The target was an acyl carrier protein from Sphingomonas.

Target sequence: MTKEEFLRSVGEVIEAEQPLEPGRDLADYPTWDSLGILSLIDLFEELGIAVDLEALSALKTTDELVALAGSAIDG

Starting antibody Fv, with the heavy and light chains each numbered sequentially: VH: EVQLVESGGGLVQPGGSLRLSCAASGFSVKDSVMHWVRQAPGKGLEWVAVIAPKQNFTAYADSVKGRFTISADTSKNTAYLQMNSLRAEDTAVYYCARIERVGGELFVYWGQGTLVTVSS VL: DIQMTQSPSSLSASVGDRVTITCRASQDINVSLAWYQQKPGKAPKLLIYSASSLASGVPSRFSGSGSGTDFTLTISSLQPEDFATYYCQQYLPFPITFGQGTKVEIK

Backbone model:
Amino acid sequence: MTKEEFLRSVGEVIEAEQPLEPGRDLADYPTWDSLGILSLIDLFEELGIAVDLEALSALKTTDELVALAGSAIDG
Amino acid sequence: EVQLVESGGGLVQPGGSLRLSCAASGFSVKDSVMHWVRQAPGKGLEWVAVIAPKQNFTAYADSVKGRFTISADTSKNTAYLQMNSLRAEDTAVYYCARIERVGGELFVYWGQGTLVTVSS
Amino acid sequence: DIQMTQSPSSLSASVGDRVTITCRASQDINVSLAWYQQKPGKAPKLLIYSASSLASGVPSRFSGSGSGTDFTLTISSLQPEDFATYYCQQYLPFPITFGQGTKVEIK
């Protein structure tokens, strides 16, 4: 899947009010919280991404989120 | 109608064990995020644990980690809190709660609570 | 773990007063903050989520503001049914944590 498809899927799962875009601060997305991150577990498991909730909670940007998913996106 | 009913509270000696139940109706525990929150007499709220059965995920407060286990039986639509190695500071009313986000809006449903008293 | 500190611990006010309660997080939690109301012998009730969003069925005299580490719950015109204890709660990282509570008493 592409970076854009990945970010769209994340946005749908966390019910973001606006599309997740590259180069953005995750603080721009109010639903990026423990409940939203928890909702992502199914998506990440489908993509083969190892889930570490502490690491996800520490992310600051959508670029960091894409990098965390890196090899799964290139697949 | 969403309902949560806790049961299983009572008096137990220090070092003992107790299992709390949260029977759910009006929604499926399998697809939900379920929490336990406790409140010691005259004190504030303390989060205890979460289970998300669909995501196969659990997490615990540091104060109970290693002693308490949250679980769910989706065929009985019930969440559980197994409490082992109980201590006096575990004395509290224990609430189960369901938290969900629908269309960006947050909804939280609570049971009435069940009292656990740990005393020699 | 993120510590949530509420102020004041208690207050007394008259019906019709504007009441303000503050909550400080030990780390930046963005807007992942909820406010709950709890009356004696009852389970808590959600008032505000995402720092400023009013929960369904909650009277519009309740409002929330803030982001990052400093948050405020305001009751614009205190009513007799608002006599309760109020808790803030962060939900960005696990473990979820609550403030110690603010008891609001009606004169």

All the structures and outcomes here came from computational predictions, and none was measured in an experiment.

The first mutant changed heavy alanine 52 to serine, which was predicted to make the antibody less potent at binding the target. In CDR-H2, the alanine's methyl group had rested against the target's Leu38, whereas serine found no lasting contact. Heavy Gly103 and Gly104 also lost their backbone hydrogen bonds to the target's Glu15. A polar hydroxyl was probably a poor neighbor for leucine. The starting design remained the parent, the best design so far and the basis for the next mutant.

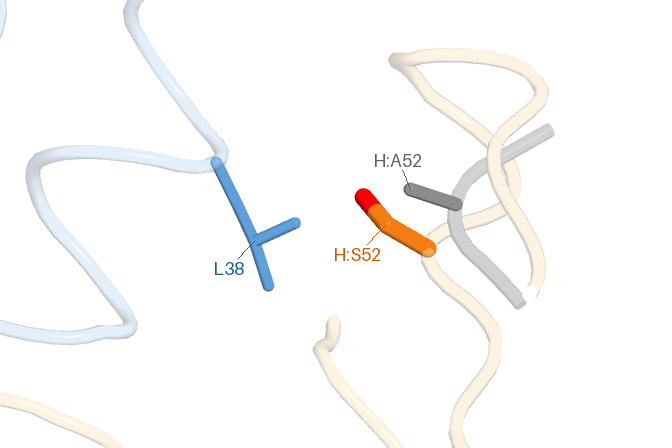
Heavy alanine 52 to serine, with the old side chain in gray, the new one in orange and the target's Leu38 in blue. These views use one predicted model apiece and draw its polar contacts as dashes; only those that persist from model to model count as bonds in the text.

Changing light isoleucine 29 to valine was likely an improvement in predicted binding. Neither side chain at this CDR-L1 position touched the target consistently, so the contacts did not explain the gain. The valine mutant became the parent.

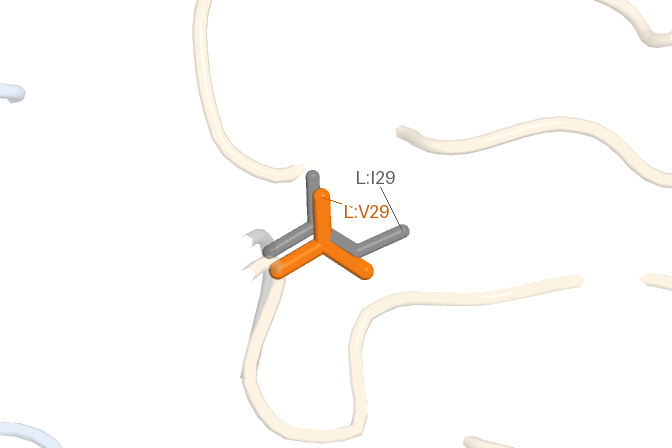
Light isoleucine 29 to valine, with no target residue near enough to be drawn.

Heavy valine 102 to phenylalanine came next, and the prediction was probably a worse binder. The valine, in CDR-H3, had only grazed the target's Glu15, and the larger ring made no steady contact at all. The extra hydrophobic bulk apparently had nothing to settle against, and the change was dropped.

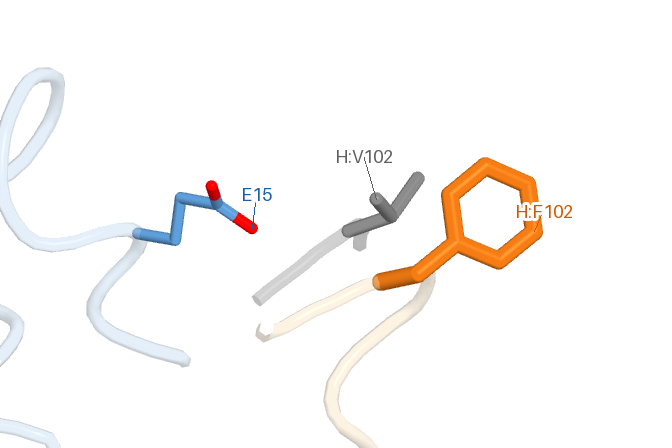
Heavy valine 102 to phenylalanine, shown with the target's Glu15.

I'd call light proline 93 to isoleucine a winner for predicted binding. The proline in CDR-L3 had made no regular contact, but isoleucine reached the target's Ser57. Heavy Val33 also gained packing against the target's Leu35, while light Asn30 lost its hydrogen bond to the backbone of the target's Ala27. Either the added packing or release from proline's rigid ring could have helped. This mutant became the parent.

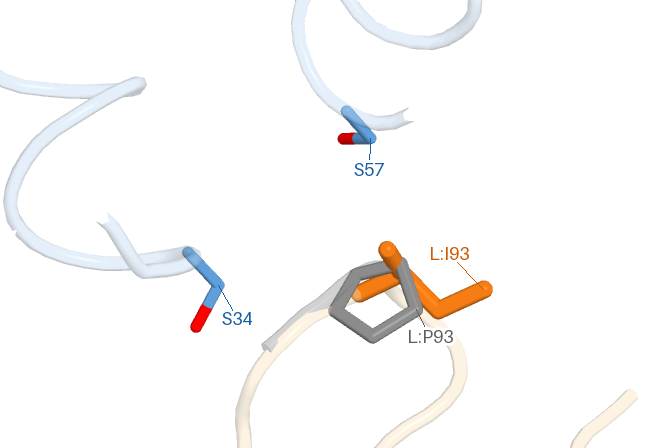
Light proline 93 to isoleucine, shown with the target's Ser34 and Ser57.

With heavy glutamine 55 changed to proline, the antibody was expected to be about as potent a binder as the parent. Both residues leaned on the target's Ile41 from CDR-H2, suggesting that this contact did not need glutamine's amide. Light Leu92 picked up the target's Trp32 with no evident benefit, and the parent stood.

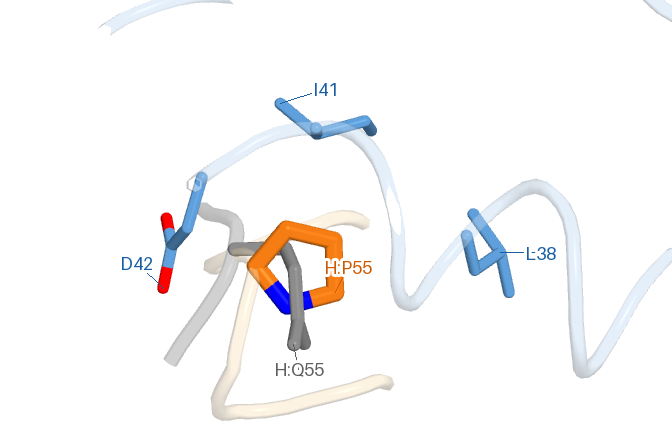
Heavy glutamine 55 to proline, shown with the target's Leu38, Ile41 and Asp42.

Heavy arginine 101 to serine was likely a setback for computed affinity. From CDR-H3, the arginine had formed a salt bridge with the target's Asp33 and lain against its Glu15, Thr31 and Leu35. Serine, short and uncharged, merely brushed Glu15 and Leu35. Heavy Ile99 gained contact with Leu35, but that seemingly could not replace the arginine's charge and reach. Arginine stayed.

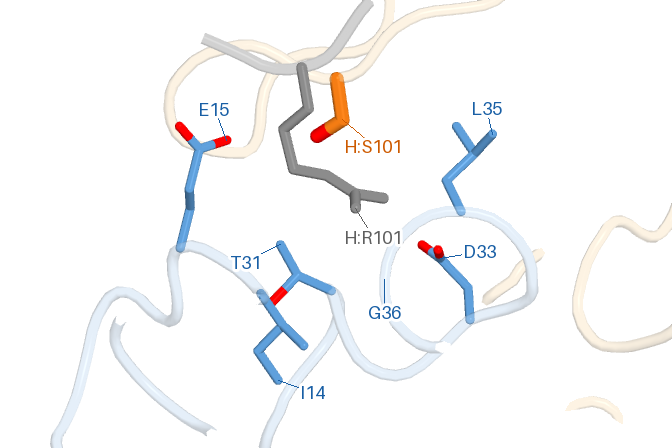
Heavy arginine 101 to serine, shown with the target's Ile14, Glu15, Thr31, Asp33, Leu35 and Gly36.

The mutant with heavy arginine 101 changed to lysine was modelled as probably a far worse binder. Lysine preserved the salt bridge to the target's Asp33 and the packing on Leu35, but gave up Glu15 and Thr31. Heavy Val33 and heavy Gln55 also came away from the target's Leu35 and Ile41, respectively. Positive charge alone was evidently not enough, perhaps because the site suited arginine's broad, flat guanidinium group. The change was discarded.

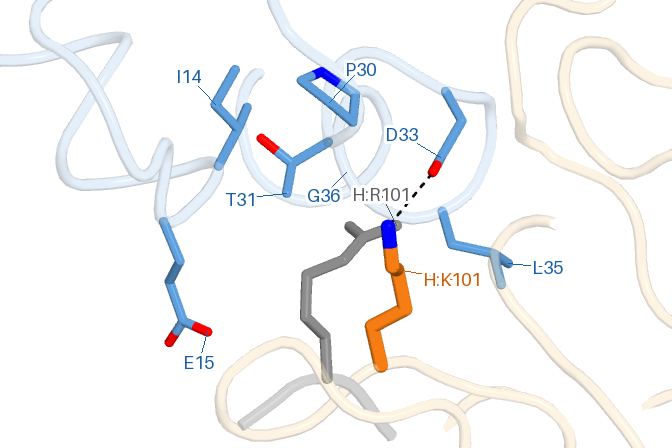
Heavy arginine 101 to lysine, shown with the target's Ile14, Glu15, Pro30, Thr31, Asp33, Leu35 and Gly36.

I'd rate heavy glutamine 55 to asparagine as neutral for predicted binding. The shorter side chain still touched the target's Ile41. Light Asn30 recovered its hydrogen bond to the target's Ala27, while light Ile93 lost the target's Ser57. As with proline, the position seemed tolerant, and the parent kept its glutamine.

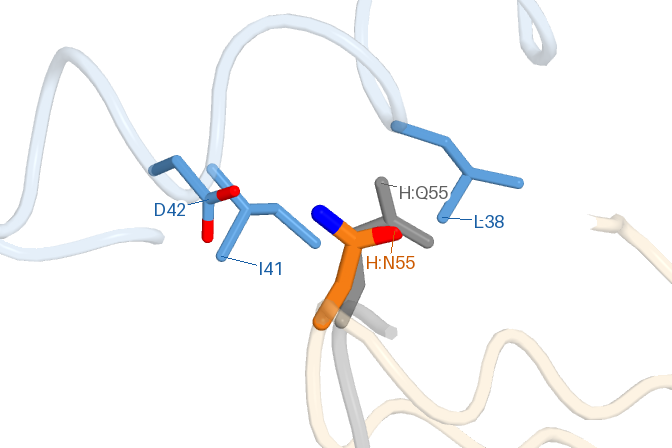
Heavy glutamine 55 to asparagine, shown with the target's Leu38, Ile41 and Asp42.

Changing light leucine 92 to glycine was predicted to make the antibody a more potent binder than the parent. This CDR-L3 residue hydrogen-bonded to the target's Ser34 backbone to backbone, which glycine did just as leucine had. Heavy Ala52 and heavy Phe57 gained packing on the target's Leu38 and Ile41, respectively, and light Asn30 regained its hydrogen bond to the target's Ala27, although some packing on the target's Ala27, Pro30 and Leu35 went. Removing the side chain may have let the surfaces settle together more comfortably. This mutant became the parent.

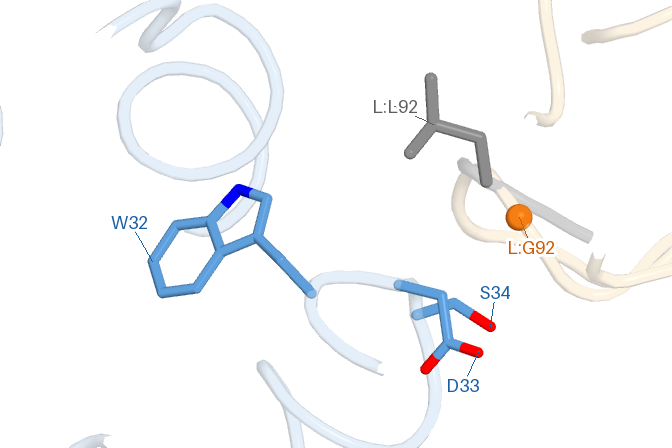
Light leucine 92 to glycine, shown with the target's Trp32, Asp33 and Ser34.

Heavy valine 33 to glycine was likely a step back in predicted binding. Here the side chain had been the contact, with the CDR-H1 valine sitting against the target's Leu38, and glycine had nothing to put in its place. New packing elsewhere, including heavy Ile99 on the target's Leu35, apparently fell short of compensating. Valine was retained.

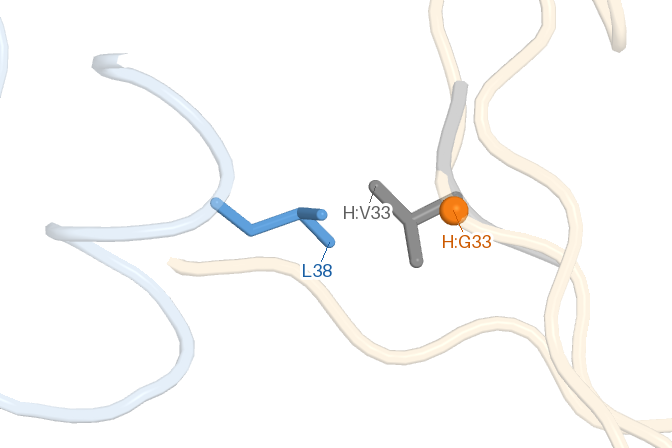
Heavy valine 33 to glycine, shown with the target's Leu38.

For heavy glutamate 100 to leucine, the computed verdict was probably a neutral change. The CDR-H3 glutamate had hardly touched the target's Leu35, and leucine made no steady contact. Heavy Val33, Ala52 and Phe57 all lost the target's Leu38, while heavy Gln55 gained the target's Asp42 and Glu45 and heavy Phe57 its Val51. These shifts may have cancelled out. The parent was unchanged.

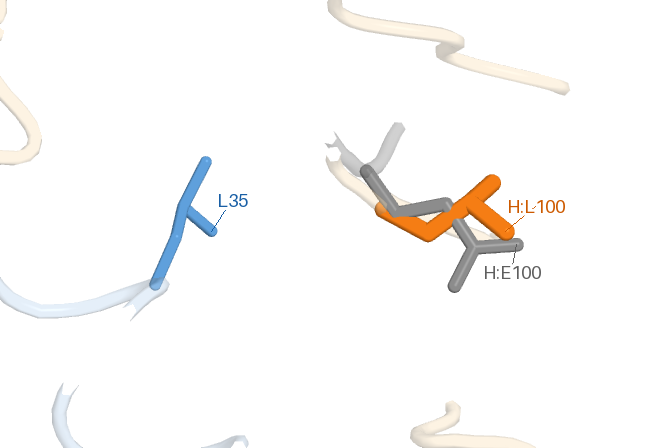
Heavy glutamate 100 to leucine, shown with the target's Leu35.

I'd call light serine 32 to histidine a loser for predicted binding. The CDR-L1 serine had hydrogen-bonded to the target's Asp33. Histidine still packed there, and added contact with the target's Pro30 and a hydrogen bond to its Trp32 backbone, but the bond to Asp33 was gone. So was the salt bridge from heavy Lys54 to the target's Asp42. The new contacts seemed a poor exchange, and serine stayed.

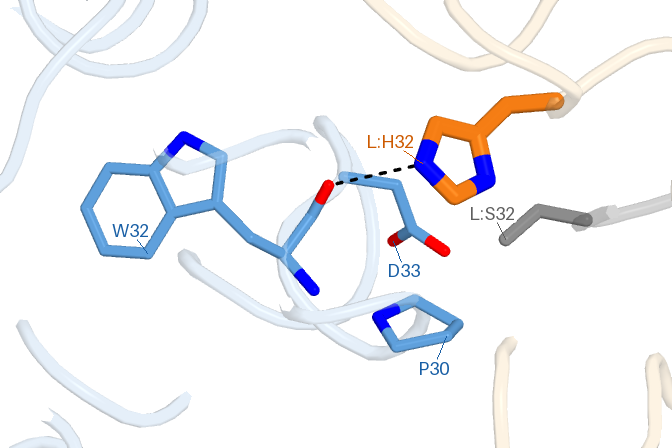
Light serine 32 to histidine, shown with the target's Pro30, Trp32 and Asp33.

Changing heavy arginine 101 to phenylalanine was expected to leave the antibody far less potent at binding. The ring kept the packing on the target's Leu35, but could supply neither the salt bridge to Asp33 nor the hydrogen bond that arginine made to the Thr31 backbone in this parent. Heavy-chain packing on the target's Leu38 fell away too. Together with serine and lysine, this suggested a need for arginine's combination of charge, shape and hydrogen bonding. The mutant was set aside.

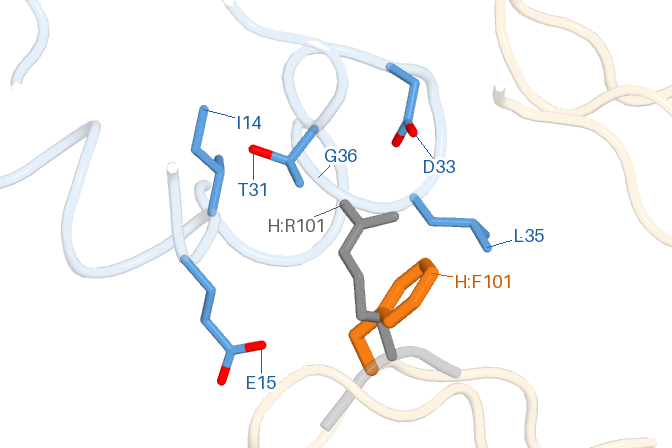
Heavy arginine 101 to phenylalanine, shown with the target's Ile14, Glu15, Thr31, Asp33, Leu35 and Gly36.

Light serine 32 to alanine was likely a setback in modelled affinity. Alanine still touched the target's Asp33 but had no hydroxyl to bond with it, and little else changed. Since both a larger and a smaller replacement had lost this hydrogen bond and fared worse, the bond was probably what made serine valuable. The parent kept it.

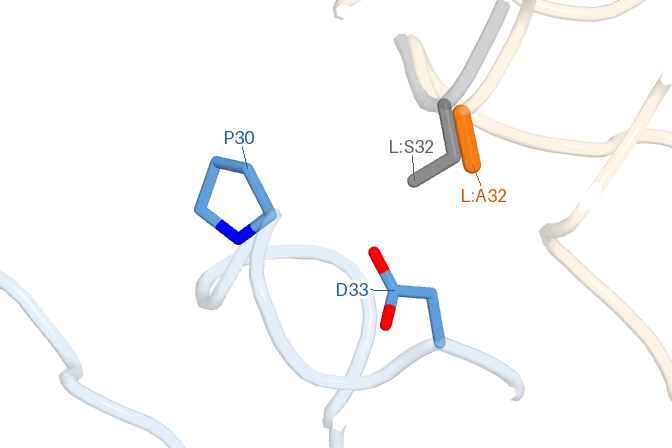
Light serine 32 to alanine, shown with the target's Pro30 and Asp33.

Light tyrosine 91 to glutamine gave what was probably a much worse binder, according to the prediction. The CDR-L3 tyrosine had packed against the target's Leu35 while its backbone hydrogen-bonded to Ser34. Glutamine kept the backbone bonding and added a hydrogen bond to the target's Asp33, but lost Leu35. Heavy Arg101 also lost Leu35 and its bond to the target's Thr31, and light Ser32 lost its bond to Asp33. The ring may have been supporting this whole cluster, and tyrosine stayed.

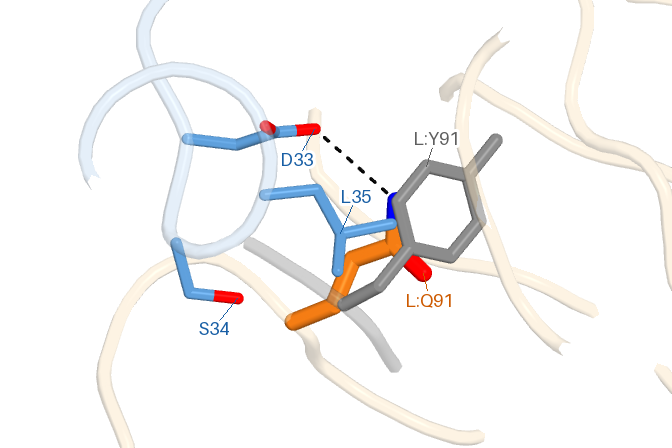
Light tyrosine 91 to glutamine, shown with the target's Asp33, Ser34 and Leu35.

I'd judge heavy valine 33 to phenylalanine neutral for expected binding. The ring covered the target's Leu38 and extended to Ser39, but heavy Ala52 and Phe57 lost their own contacts with Leu38. Read alongside the glycine mutant, this suggested that a hydrophobic side chain was useful here and that extra size bought nothing. The parent kept valine.

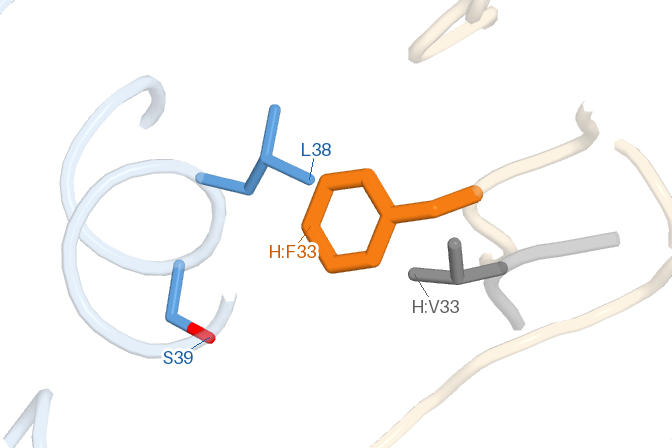
Heavy valine 33 to phenylalanine, shown with the target's Leu38 and Ser39.

Light tyrosine 91 to aspartate was predicted to render the antibody far less potent than the parent. Aspartate kept the backbone bonding to the target's Ser34 and added a side-chain hydrogen bond to it, but lost Leu35 and placed a negative charge beside Asp33. Heavy Arg101 again lost its bond to the target's Thr31. Repulsion may have contributed, though uncharged glutamine had also done badly, so the missing ring was the likelier common cause. The change was dropped.

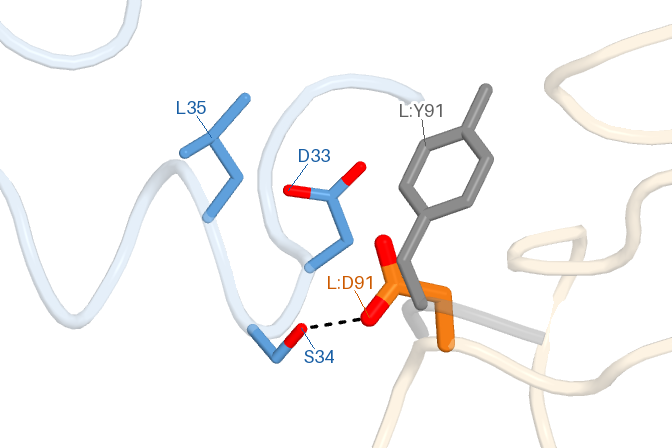
Light tyrosine 91 to aspartate, shown with the target's Asp33, Ser34 and Leu35.

Heavy leucine 106 to valine was likely a loss for predicted binding. In CDR-H3, valine actually packed on the target's Leu35, which leucine had only skimmed. However, heavy Val33 and Ala52 lost the target's Leu38, and heavy Arg101 lost its hydrogen bond to the target's Thr31. The branched valine may have shifted the loop at its neighbors' expense, and leucine was kept.

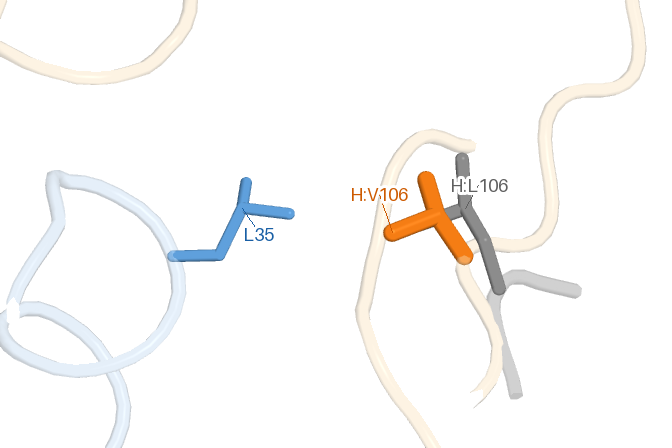
Heavy leucine 106 to valine, shown with the target's Leu35.

The best design overall thus carried three changes, all in the light chain: isoleucine 29 to valine, leucine 92 to glycine and proline 93 to isoleucine. It was predicted to bind far better than the starting antibody, with a confidently modelled interface.

Final sequence: VH: EVQLVESGGGLVQPGGSLRLSCAASGFSVKDSVMHWVRQAPGKGLEWVAVIAPKQNFTAYADSVKGRFTISADTSKNTAYLQMNSLRAEDTAVYYCARIERVGGELFVYWGQGTLVTVSS VL: DIQMTQSPSSLSASVGDRVTITCRASQDVNVSLAWYQQKPGKAPKLLIYSASSLASGVPSRFSGSGSGTDFTLTISSLQPEDFATYYCQQYGIFPITFGQGTKVEIK

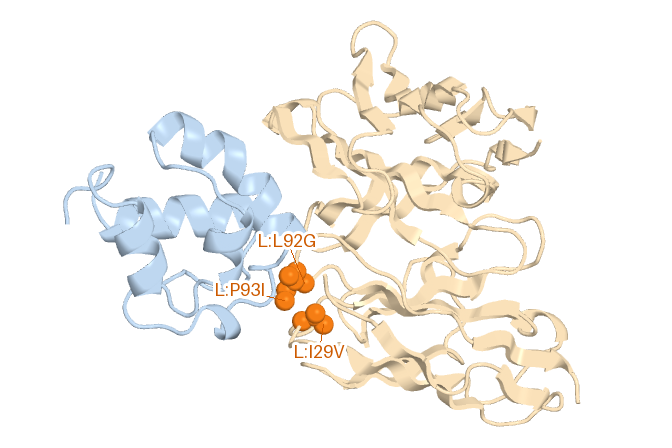
The whole final complex, with the target in pale blue, the binder in pale orange and the side chains that differ from the start as orange spheres.

Above all, the predictions favored a close fit around the target's Thr31, Asp33, Ser34 and Leu35. That meant arginine at heavy 101 to pair with Asp33 and bond to the Thr31 backbone, serine at light 32 to offer Asp33 a hydroxyl, and tyrosine at light 91 to cover Leu35. Ser34 was held by the backbone of light 91 and 92, and glycine was preferred to leucine at 92. Valine at light 29 and isoleucine at light 93 were also favored, though neither had a steady target contact in the final model.

The target's Leu38, Ile41 and Leu53 were met largely by nonpolar side chains, from heavy Val33, Ala52 and Phe57 and light Phe94, while heavy 55 tolerated several residues against Ile41. The target's Asp42 paired with heavy Lys54, and its Glu15 with the backbone of heavy Gly103 and Gly104, though those residues were never varied.

The predictions argued most strongly against replacing heavy Arg101, even with lysine, and against trading the ring of light Tyr91 for a smaller polar or acidic group. They also disfavored losing the hydroxyl at light 32, adding one at heavy 52, removing the side chain at heavy 33, and putting phenylalanine at heavy 102 or valine at heavy 106. A new contact was seldom worth having when the established ones around the target's Asp33 were lost along the way.